# Designing a minibinder for a nucleotidyltransferase domain

The binder covers a largely helical surface of a nucleotidyltransferase domain-containing protein from Thermoleophilia. Arginines cluster at one end of this surface, and nonpolar and aromatic side chains run across its middle. The binder, 81 residues long, lays two helices against it.

Target sequence: MRETGGVTKVDAGTSVPPIGALERDRLARALDRDHVVAGMLFGSQAAGHAGALSDIDIAVWLDPELPGEERIALRRDLSLAAIEALGTDEIDMVVLNGAPPLLRHRVLAGGTRLFDRDPRARVRLETKAMLDYFDTAPLRQVLAAGRRRRIEEERFGRR

Starting binder: HESEAEQIEVEQLDRRLQELIEIAEEVDEAEDEIFAAEYAGDDGADDIRRRYRRLRRRAKRALRRIERMLDRIDARERRRR

Predicted starting complex, target first:
Amino acid sequence: MRETGGVTKVDAGTSVPPIGALERDRLARALDRDHVVAGMLFGSQAAGHAGALSDIDIAVWLDPELPGEERIALRRDLSLAAIEALGTDEIDMVVLNGAPPLLRHRVLAGGTRLFDRDPRARVRLETKAMLDYFDTAPLRQVLAAGRRRRIEEERFGRR
Amino acid sequence: HESEAEQIEVEQLDRRLQELIEIAEEVDEAEDEIFAAEYAGDDGADDIRRRYRRLRRRAKRALRRIERMLDRIDARERRRR
Repeated sequence: MRETGGVTKVDAGTSVPPIGALERDRLARALDRDHVVAGMLFGSQAAGHAGALSDIDIAVWLDPELPGEERIALRRDLSLAAIEALGTDEIDMVVLNGAPPLLRHRVLAGGTRLFDRDPRARVRLETKAMLDYFDTAPLRQVLAAGRRRRIEEERFGRR
Repeated sequence: HESEAEQIEVEQLDRRLQELIEIAEEVDEAEDEIFAAEYAGDDGADDIRRRYRRLRRRAKRALRRIERMLDRIDARERRRR
């Protein structure tokens, strides 16, 4: 039987665990500030399948009345706060207000809430996101069908 | 500032929204099952398609209830201004 250091005991089958309760609390406190409606974790960290190269995926709802320049600046400031709170720069900060409907739905369906500063505003934003999501459903089915056809053509029609 | 009744109303909306999100997840799962069955040529997809259509109608009704609740809240707030 061949063995390589601690690989069979340490690296095999190991996924990076989700950030713990203390890290979540630090993150929530860092992001819970003026003009931020709510925050969530999503992606592989929320699902427990994070790999060694996976970013920590963070999503926020911002104040819908915030002007675009201030929104951009706030996104940057929140990203810096998250990096400081978690001690890593491997984070991805998504502002849900301008995100595509499919991404918003993935966050809502699979995410874990960090904080909810303004529940009324959040419910309104998330309801609108669900409206937009259902409006795009026929388009998603058409795009998926087109992708299937291209894959099959690539396998048989390449020359 | 908001009354206790208004806070309860938002909590009720939030619960309905969470229920809608759960239904939407079932719709998404049914879509994935339909896609997998069609790719494999599986005849069992008809049962999945019927369930998908039922779930989607249910989700649409739930969504319209939430929209009506929000419209009433918005109308009430406009009258206060």

All structures and outcomes here are a model's predictions, with no assay behind them. Each mutant carries two binder substitutions and is compared with the baseline, the best design so far.

## Contacts around the target's Val123

The first mutant has valine in place of Leu17, which packs against the target's Val123 and Glu126, and isoleucine in place of Phe35, which grazes its Arg148. Computed binding goes down. Val17 touches Glu126 and Thr127 but no longer Val123, while Ile35 stays peripheral. Valine's shorter reach and weaker helix preference may be responsible.

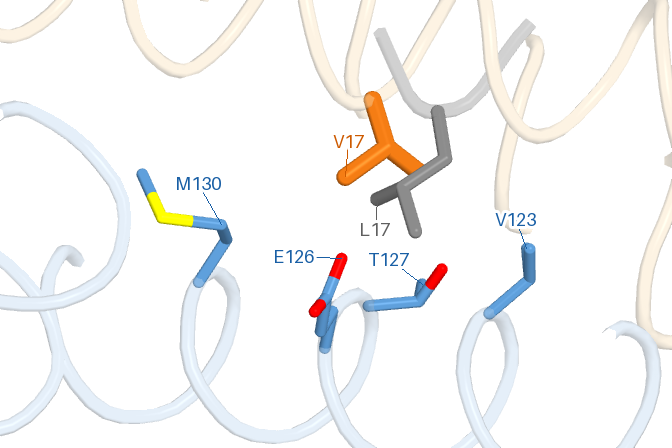
Valine in place of Leu17 near Val123, Glu126 and Thr127, with the old side chain gray, the new one orange and target residues blue. These views use one predicted model apiece and draw its polar contacts as dashes; the text follows the consensus of the predictions, so the two can differ.

Another mutant puts glutamate in place of that same Leu17 and methionine in place of Ala59, which rests on the target's Phe134. It ranks far lower. No reliable pose emerges, so explanations are tentative: glutamate could repel the target's Glu126, and methionine could crowd the ring.

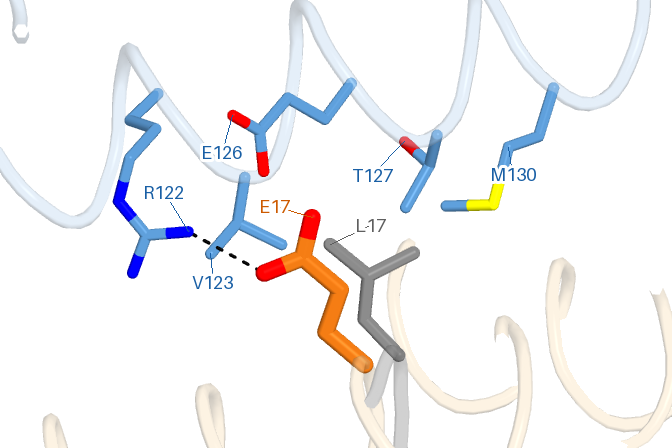
Glutamate in place of Leu17, with the target's Val123 and Glu126.

Next comes glycine in place of Val10, which lies against the target's Pro119 and Arg120, with glutamate in place of Asp74, a salt-bridge partner of its Arg124. The calculation disfavors the pair. Glu74 keeps the bridge, but Gly10 makes no lasting contact. Glycine is the likelier cause, since it removes packing surface and tends to loosen helices.

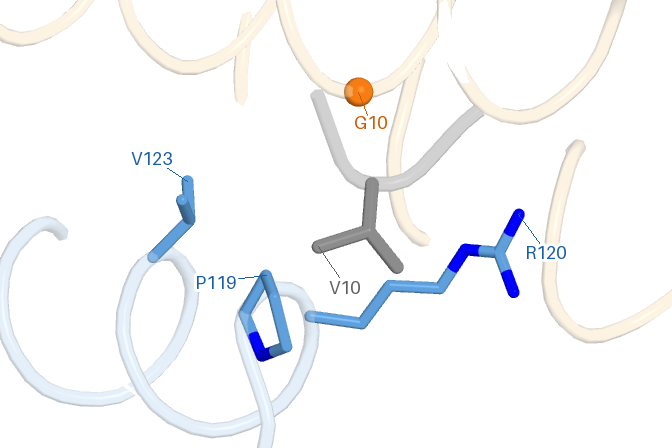
Glycine in place of Val10, with the target's Pro119, Arg120 and Val123.

Now phenylalanine stands in place of Asp14, which pairs with the target's Arg122 and touches Val123 near the like-charged Asp116. Arginine stands in place of Leu63, which covers the target's Leu131 and Phe134. Computed binding drops sharply, and no pose can be trusted. Forcing a charge onto a nonpolar patch is a plausible cause, though the new ring may also interfere.

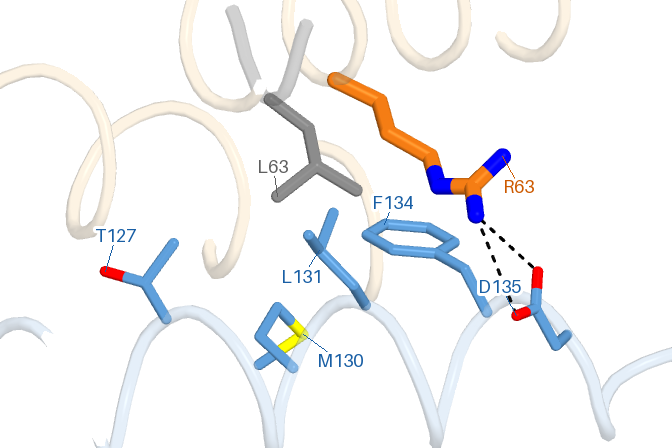
Arginine in place of Leu63, with the target's Leu131 and Phe134.

## The aromatic patch and its flanks

Consider serine in place of Ala24, which touches the target's Phe134, and threonine in place of Glu67, which touches its Leu131. This mutant ranks higher and becomes the baseline. Ser24 keeps the ring contact and hydrogen-bonds to the target's His105, a bond that the binder's Asp28 gives up. Thr67 has no persistent partner. A small hydroxyl group probably suits this boundary between polar and nonpolar surface, although either substitution could contribute.

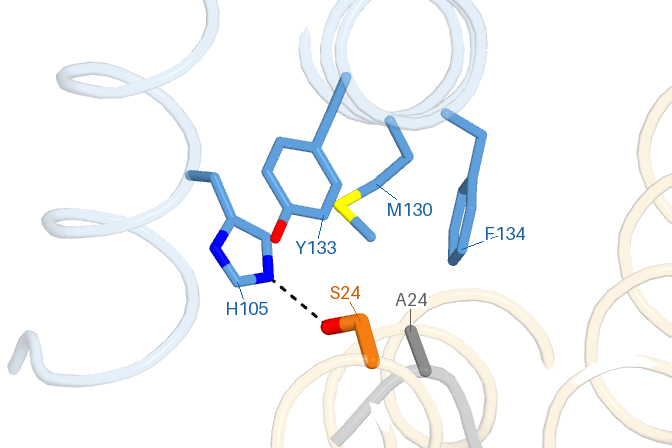
Serine in place of Ala24, with the target's His105 and Phe134.

The next mutant has lysine in place of Leu17, still against the target's Val123 and Glu126, and aspartate in place of Glu38, which has no regular contact. Computed binding falls. Both new residues form salt bridges, Lys17 with the target's Glu126 and Asp38 with its Arg148. However, lysine leaves Val123 and sits near the target's Arg113 and Arg122. Lost packing and repulsion may outweigh the new charge pairs.

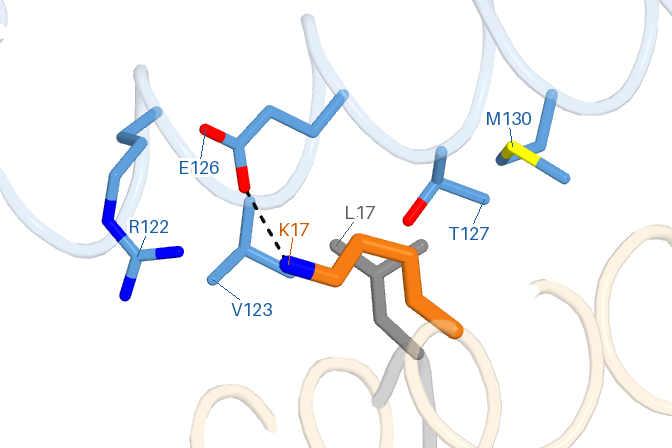
Lysine in place of Leu17, with the target's Arg122, Val123 and Glu126.

With lysine in place of Tyr39 and leucine in place of Tyr52, two residues that lack steady contacts in the baseline are exchanged. The ranking hardly moves, so the baseline stands. Lys39 reaches the target's Glu152 and Leu52 finds no partner, suggesting that this edge matters little.

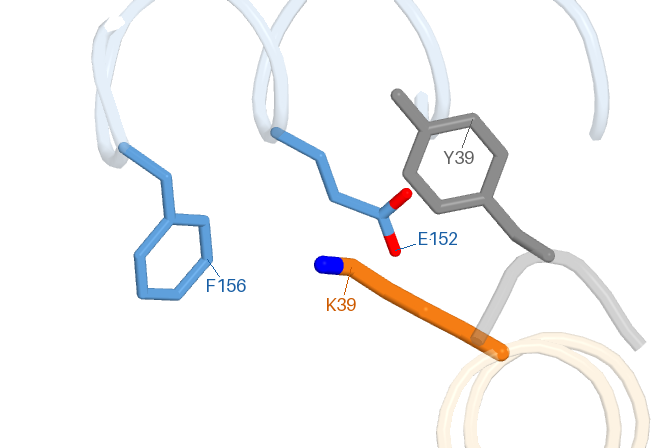
Lysine in place of Tyr39 near the target's Glu152 and Phe156, with the old binder laid onto the new pose.

Tyrosine goes in place of Ser24, the partner of the target's His105 and Phe134, and asparagine in place of Phe35, which brushes its Arg147. The mutant ranks lower. Tyr24 spreads across the target's His105, Met130, Tyr133, Phe134 and Leu139, but the hydrogen bond disappears and the binder's Ala59 loses Phe134. Asn35 only skims the target's Ala145. The bulky ring may wedge the surfaces apart.

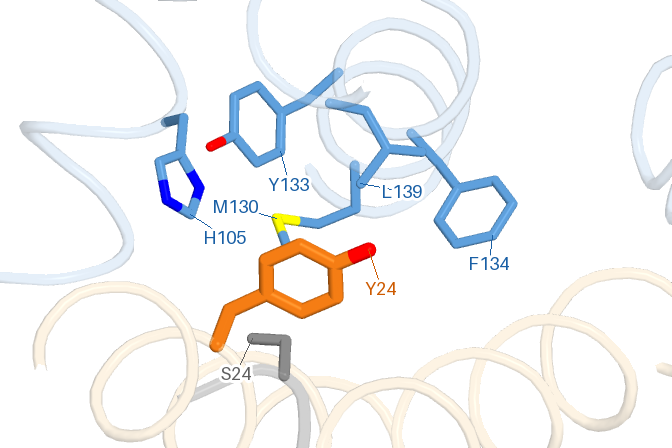
Tyrosine in place of Ser24, with the target's His105, Tyr133 and Phe134.

## The arginine-rich end and the edges

Here tyrosine is in place of Glu38, which has no steady partner, and proline in place of Leu70, which packs against the target's Arg124 and Thr127. The calculation disfavors this mutant. Neither new residue holds a contact, and the pose shifts. Proline lacks the backbone hydrogen needed within a helix, so it probably distorts the second helix as well as removing packing.

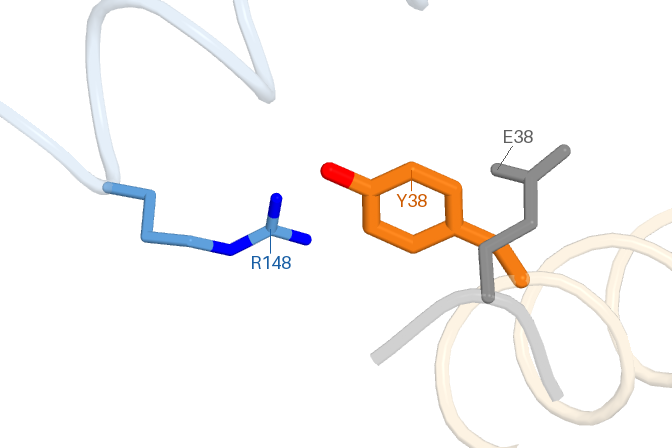
Tyrosine in place of Glu38, with the target's Arg148.

Take methionine in place of Glu2, a loop residue salt-bridged to the target's Arg120, and arginine in place of Glu19, which has no stable target contact. Computed binding goes up, and both substitutions enter the baseline. Met2 packs against Arg120, whose side chain has a nonpolar stem, while Arg19 stays unengaged. Farther off, the binder's Val27 meets the target's Phe134, Arg56 hydrogen-bonds to that residue's backbone, and Lys60 pairs with the target's Asp135, though Leu20 loses the target's Met130. The binder may be seated better, but local contacts do not explain why.

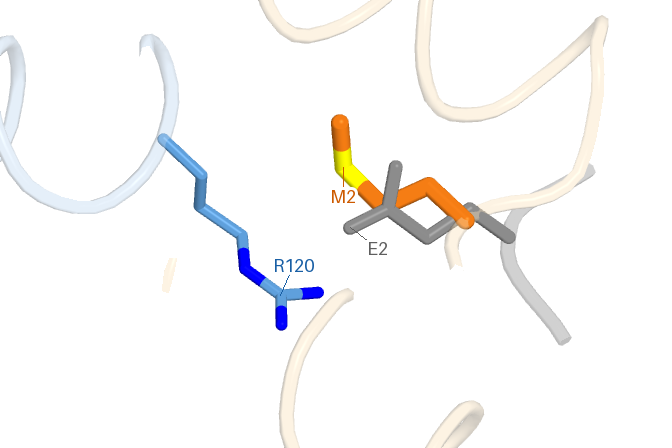
Methionine in place of Glu2, with the target's Arg120.

## The nonpolar middle

This mutant carries tryptophan in place of Ile21, which nests among the target's Leu108, Ala109 and Met130. It also has valine in place of Leu70, which lies against the target's Val123 and Arg124 and makes a backbone hydrogen bond to the latter. It is strongly disfavored by the calculation. Trp21 adds the target's His105 to its neighbors, and Val70 touches Arg124 and Thr127 without the hydrogen bond. Contacts rearrange along the first helix, with Ser24 losing the target's Phe134. Tryptophan may be too large, and valine too short.

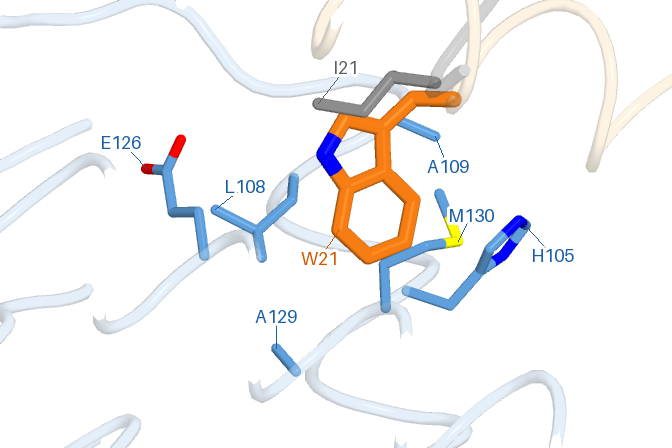
Tryptophan in place of Ile21, with the target's His105, Leu108, Ala109 and Met130.

Asparagine is now in place of Asp28, which hydrogen-bonds to the target's Tyr133, and histidine in place of Leu63, which spans its Thr127, Met130, Leu131 and Phe134. Computed binding goes down. Asn28 preserves the hydrogen bond, but His63 retains only Leu131, and the binder's Lys60 loses its salt bridge. As with arginine earlier, a polar side chain seems a poor match for this patch.

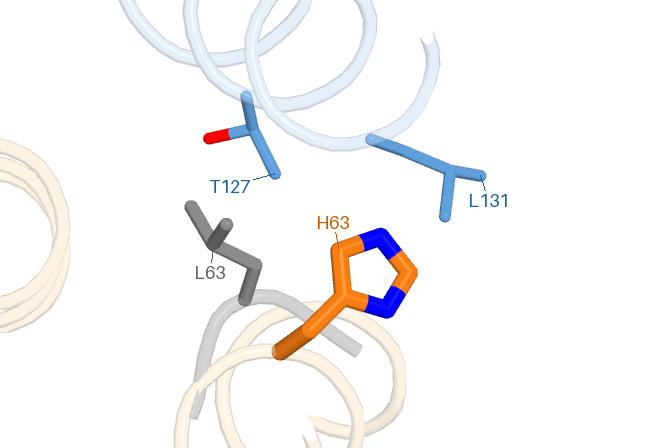
Histidine in place of Leu63 near the target's Thr127 and Leu131, with the old binder laid onto the new pose.

## The borders of the site

Valine in place of Leu13, which grazes the target's Val123, accompanies arginine in place of Glu77, a salt-bridge partner of its Arg120. The mutant ranks about level and is not kept. Val13 remains marginal, and Arg77 lies against Arg120 despite their like charges. The lost bridge may matter little because the binder's Asp74 can also serve that arginine.

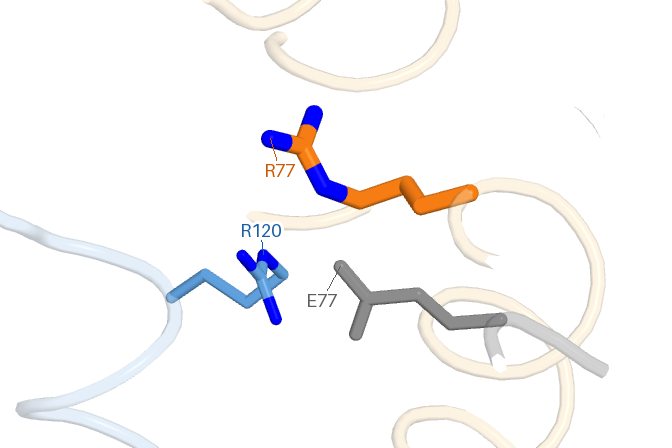
Arginine in place of Glu77, with the target's Arg120.

Another pairing is arginine in place of Glu31, which forms a salt bridge with the target's Arg140, and valine in place of Ala59, which touches its Phe134. The calculation favors it, making it the baseline. Arg31 hydrogen-bonds to the target's Tyr133 and packs on Leu139, while Val59 stays on Phe134. The binder's Asp28 also settles against Tyr133, although Ser24 packs less against His105. Arginine's long stem and valine's modest extra bulk may both improve the fit, but their effects cannot be separated.

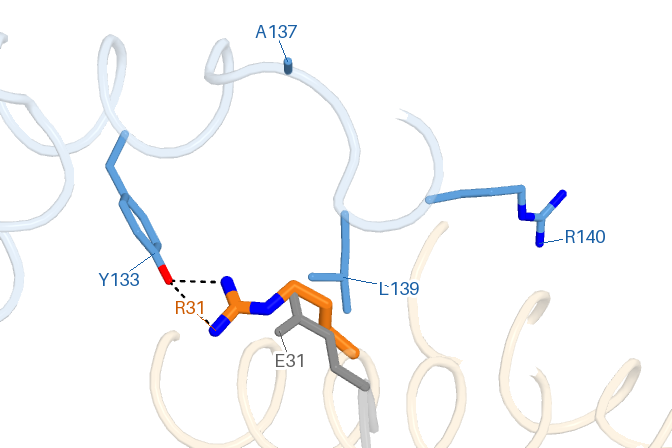
Arginine in place of Glu31, with the target's Tyr133, Leu139 and Arg140.

Alanine in place of Tyr39, which has no lasting contact, comes with leucine in place of Thr67, which skims the target's Arg124, Thr127 and Leu131. Computed binding is essentially unchanged, and the baseline holds. Ala39 makes no steady contact either, while Leu67 packs against the target's Arg124, Thr127 and Lys128. This polar border may offer little reward for added nonpolar surface.

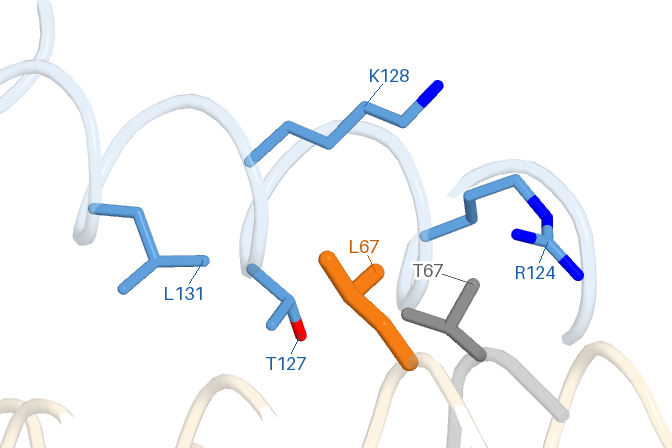
Leucine in place of Thr67, with the target's Arg124, Thr127 and Lys128.

Glutamate goes in place of both Phe35, now resting on the target's Leu139 and Leu143, and Arg56, which touches its Phe134 and hydrogen-bonds to the backbone there. The calculation shows no real preference, so neither is adopted. Glu35 loses the leucines, and Glu56 keeps the ring contact without the hydrogen bond. A new salt bridge from the binder's Asp28 to the target's Arg140 may compensate.

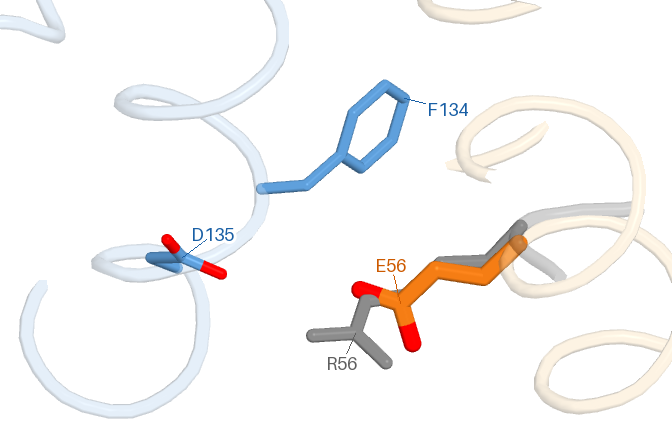
Glutamate in place of Arg56, with the target's Phe134 and Asp135.

Glycine in place of Asp14, which bridges the target's Arg113 and Arg122 and touches Val123, is paired with tyrosine in place of Gln18, which brushes those arginines and Glu126. The ranking stays about the same, as does the baseline. Gly14 makes only faint contact and Tyr18 nothing steady. The salt bridges thus appear dispensable, so their loss alone probably does not explain the earlier drop with phenylalanine here.

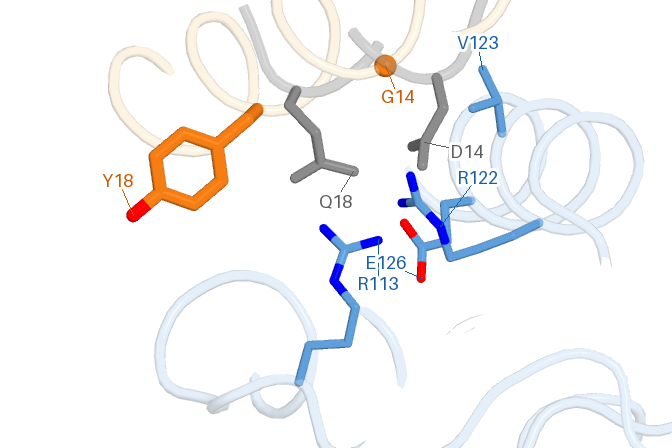
Glycine in place of Asp14 and tyrosine in place of Gln18, with the target's Arg113, Arg122, Val123 and Glu126.

## The interface as a whole

The best design carries Met2, Arg19, Ser24, Arg31, Val59 and Thr67. It ranks far higher than the start, and its interface is predicted with confidence.

Final binder: HMSEAEQIEVEQLDRRLQRLIEISEEVDEARDEIFAAEYAGDDGADDIRRRYRRLRRRVKRALRRITRMLDRIDARERRRR

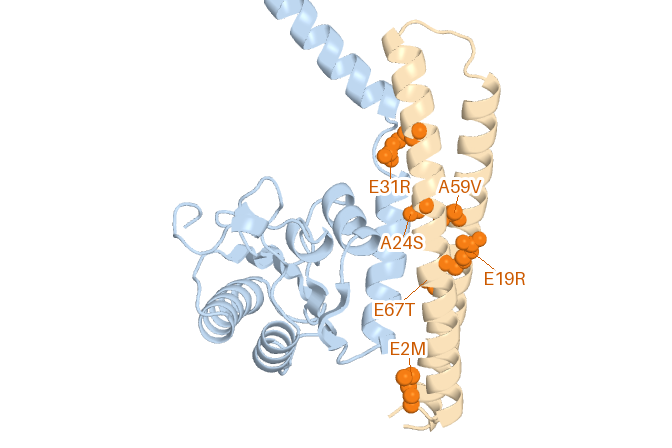
The final complex, with the target pale blue, the binder pale orange and side chains that differ from the start as orange spheres.

Because substitutions come in pairs, each positional preference is an inference. The predictions favor aliphatic side chains along the center of the binder: Val10 on the target's Pro119, Leu17 on its Val123, Ile21 among its Leu108, Ala109 and Met130, Leu63 across its Leu131 and Phe134, and Leu70 against its Val123 and Arg124.

Around the target's aromatic patch, they favor compact residues and hydrogen bonds: Ser24 toward His105, Val59 on Phe134, and Asp28 and Arg31 toward Tyr133. Acidic binder residues complement the target's arginines, but the salt bridges at binder positions 2, 14, 31 and 77 appear replaceable.

The calculation argues against charged or polar residues at binder positions 17 and 63, large rings at 21 and 24, shorter side chains at 10, 17 and 70, and proline within the second helix. For predicted binding to this target, a close nonpolar fit in the middle seems to matter more than extra contacts at the edges.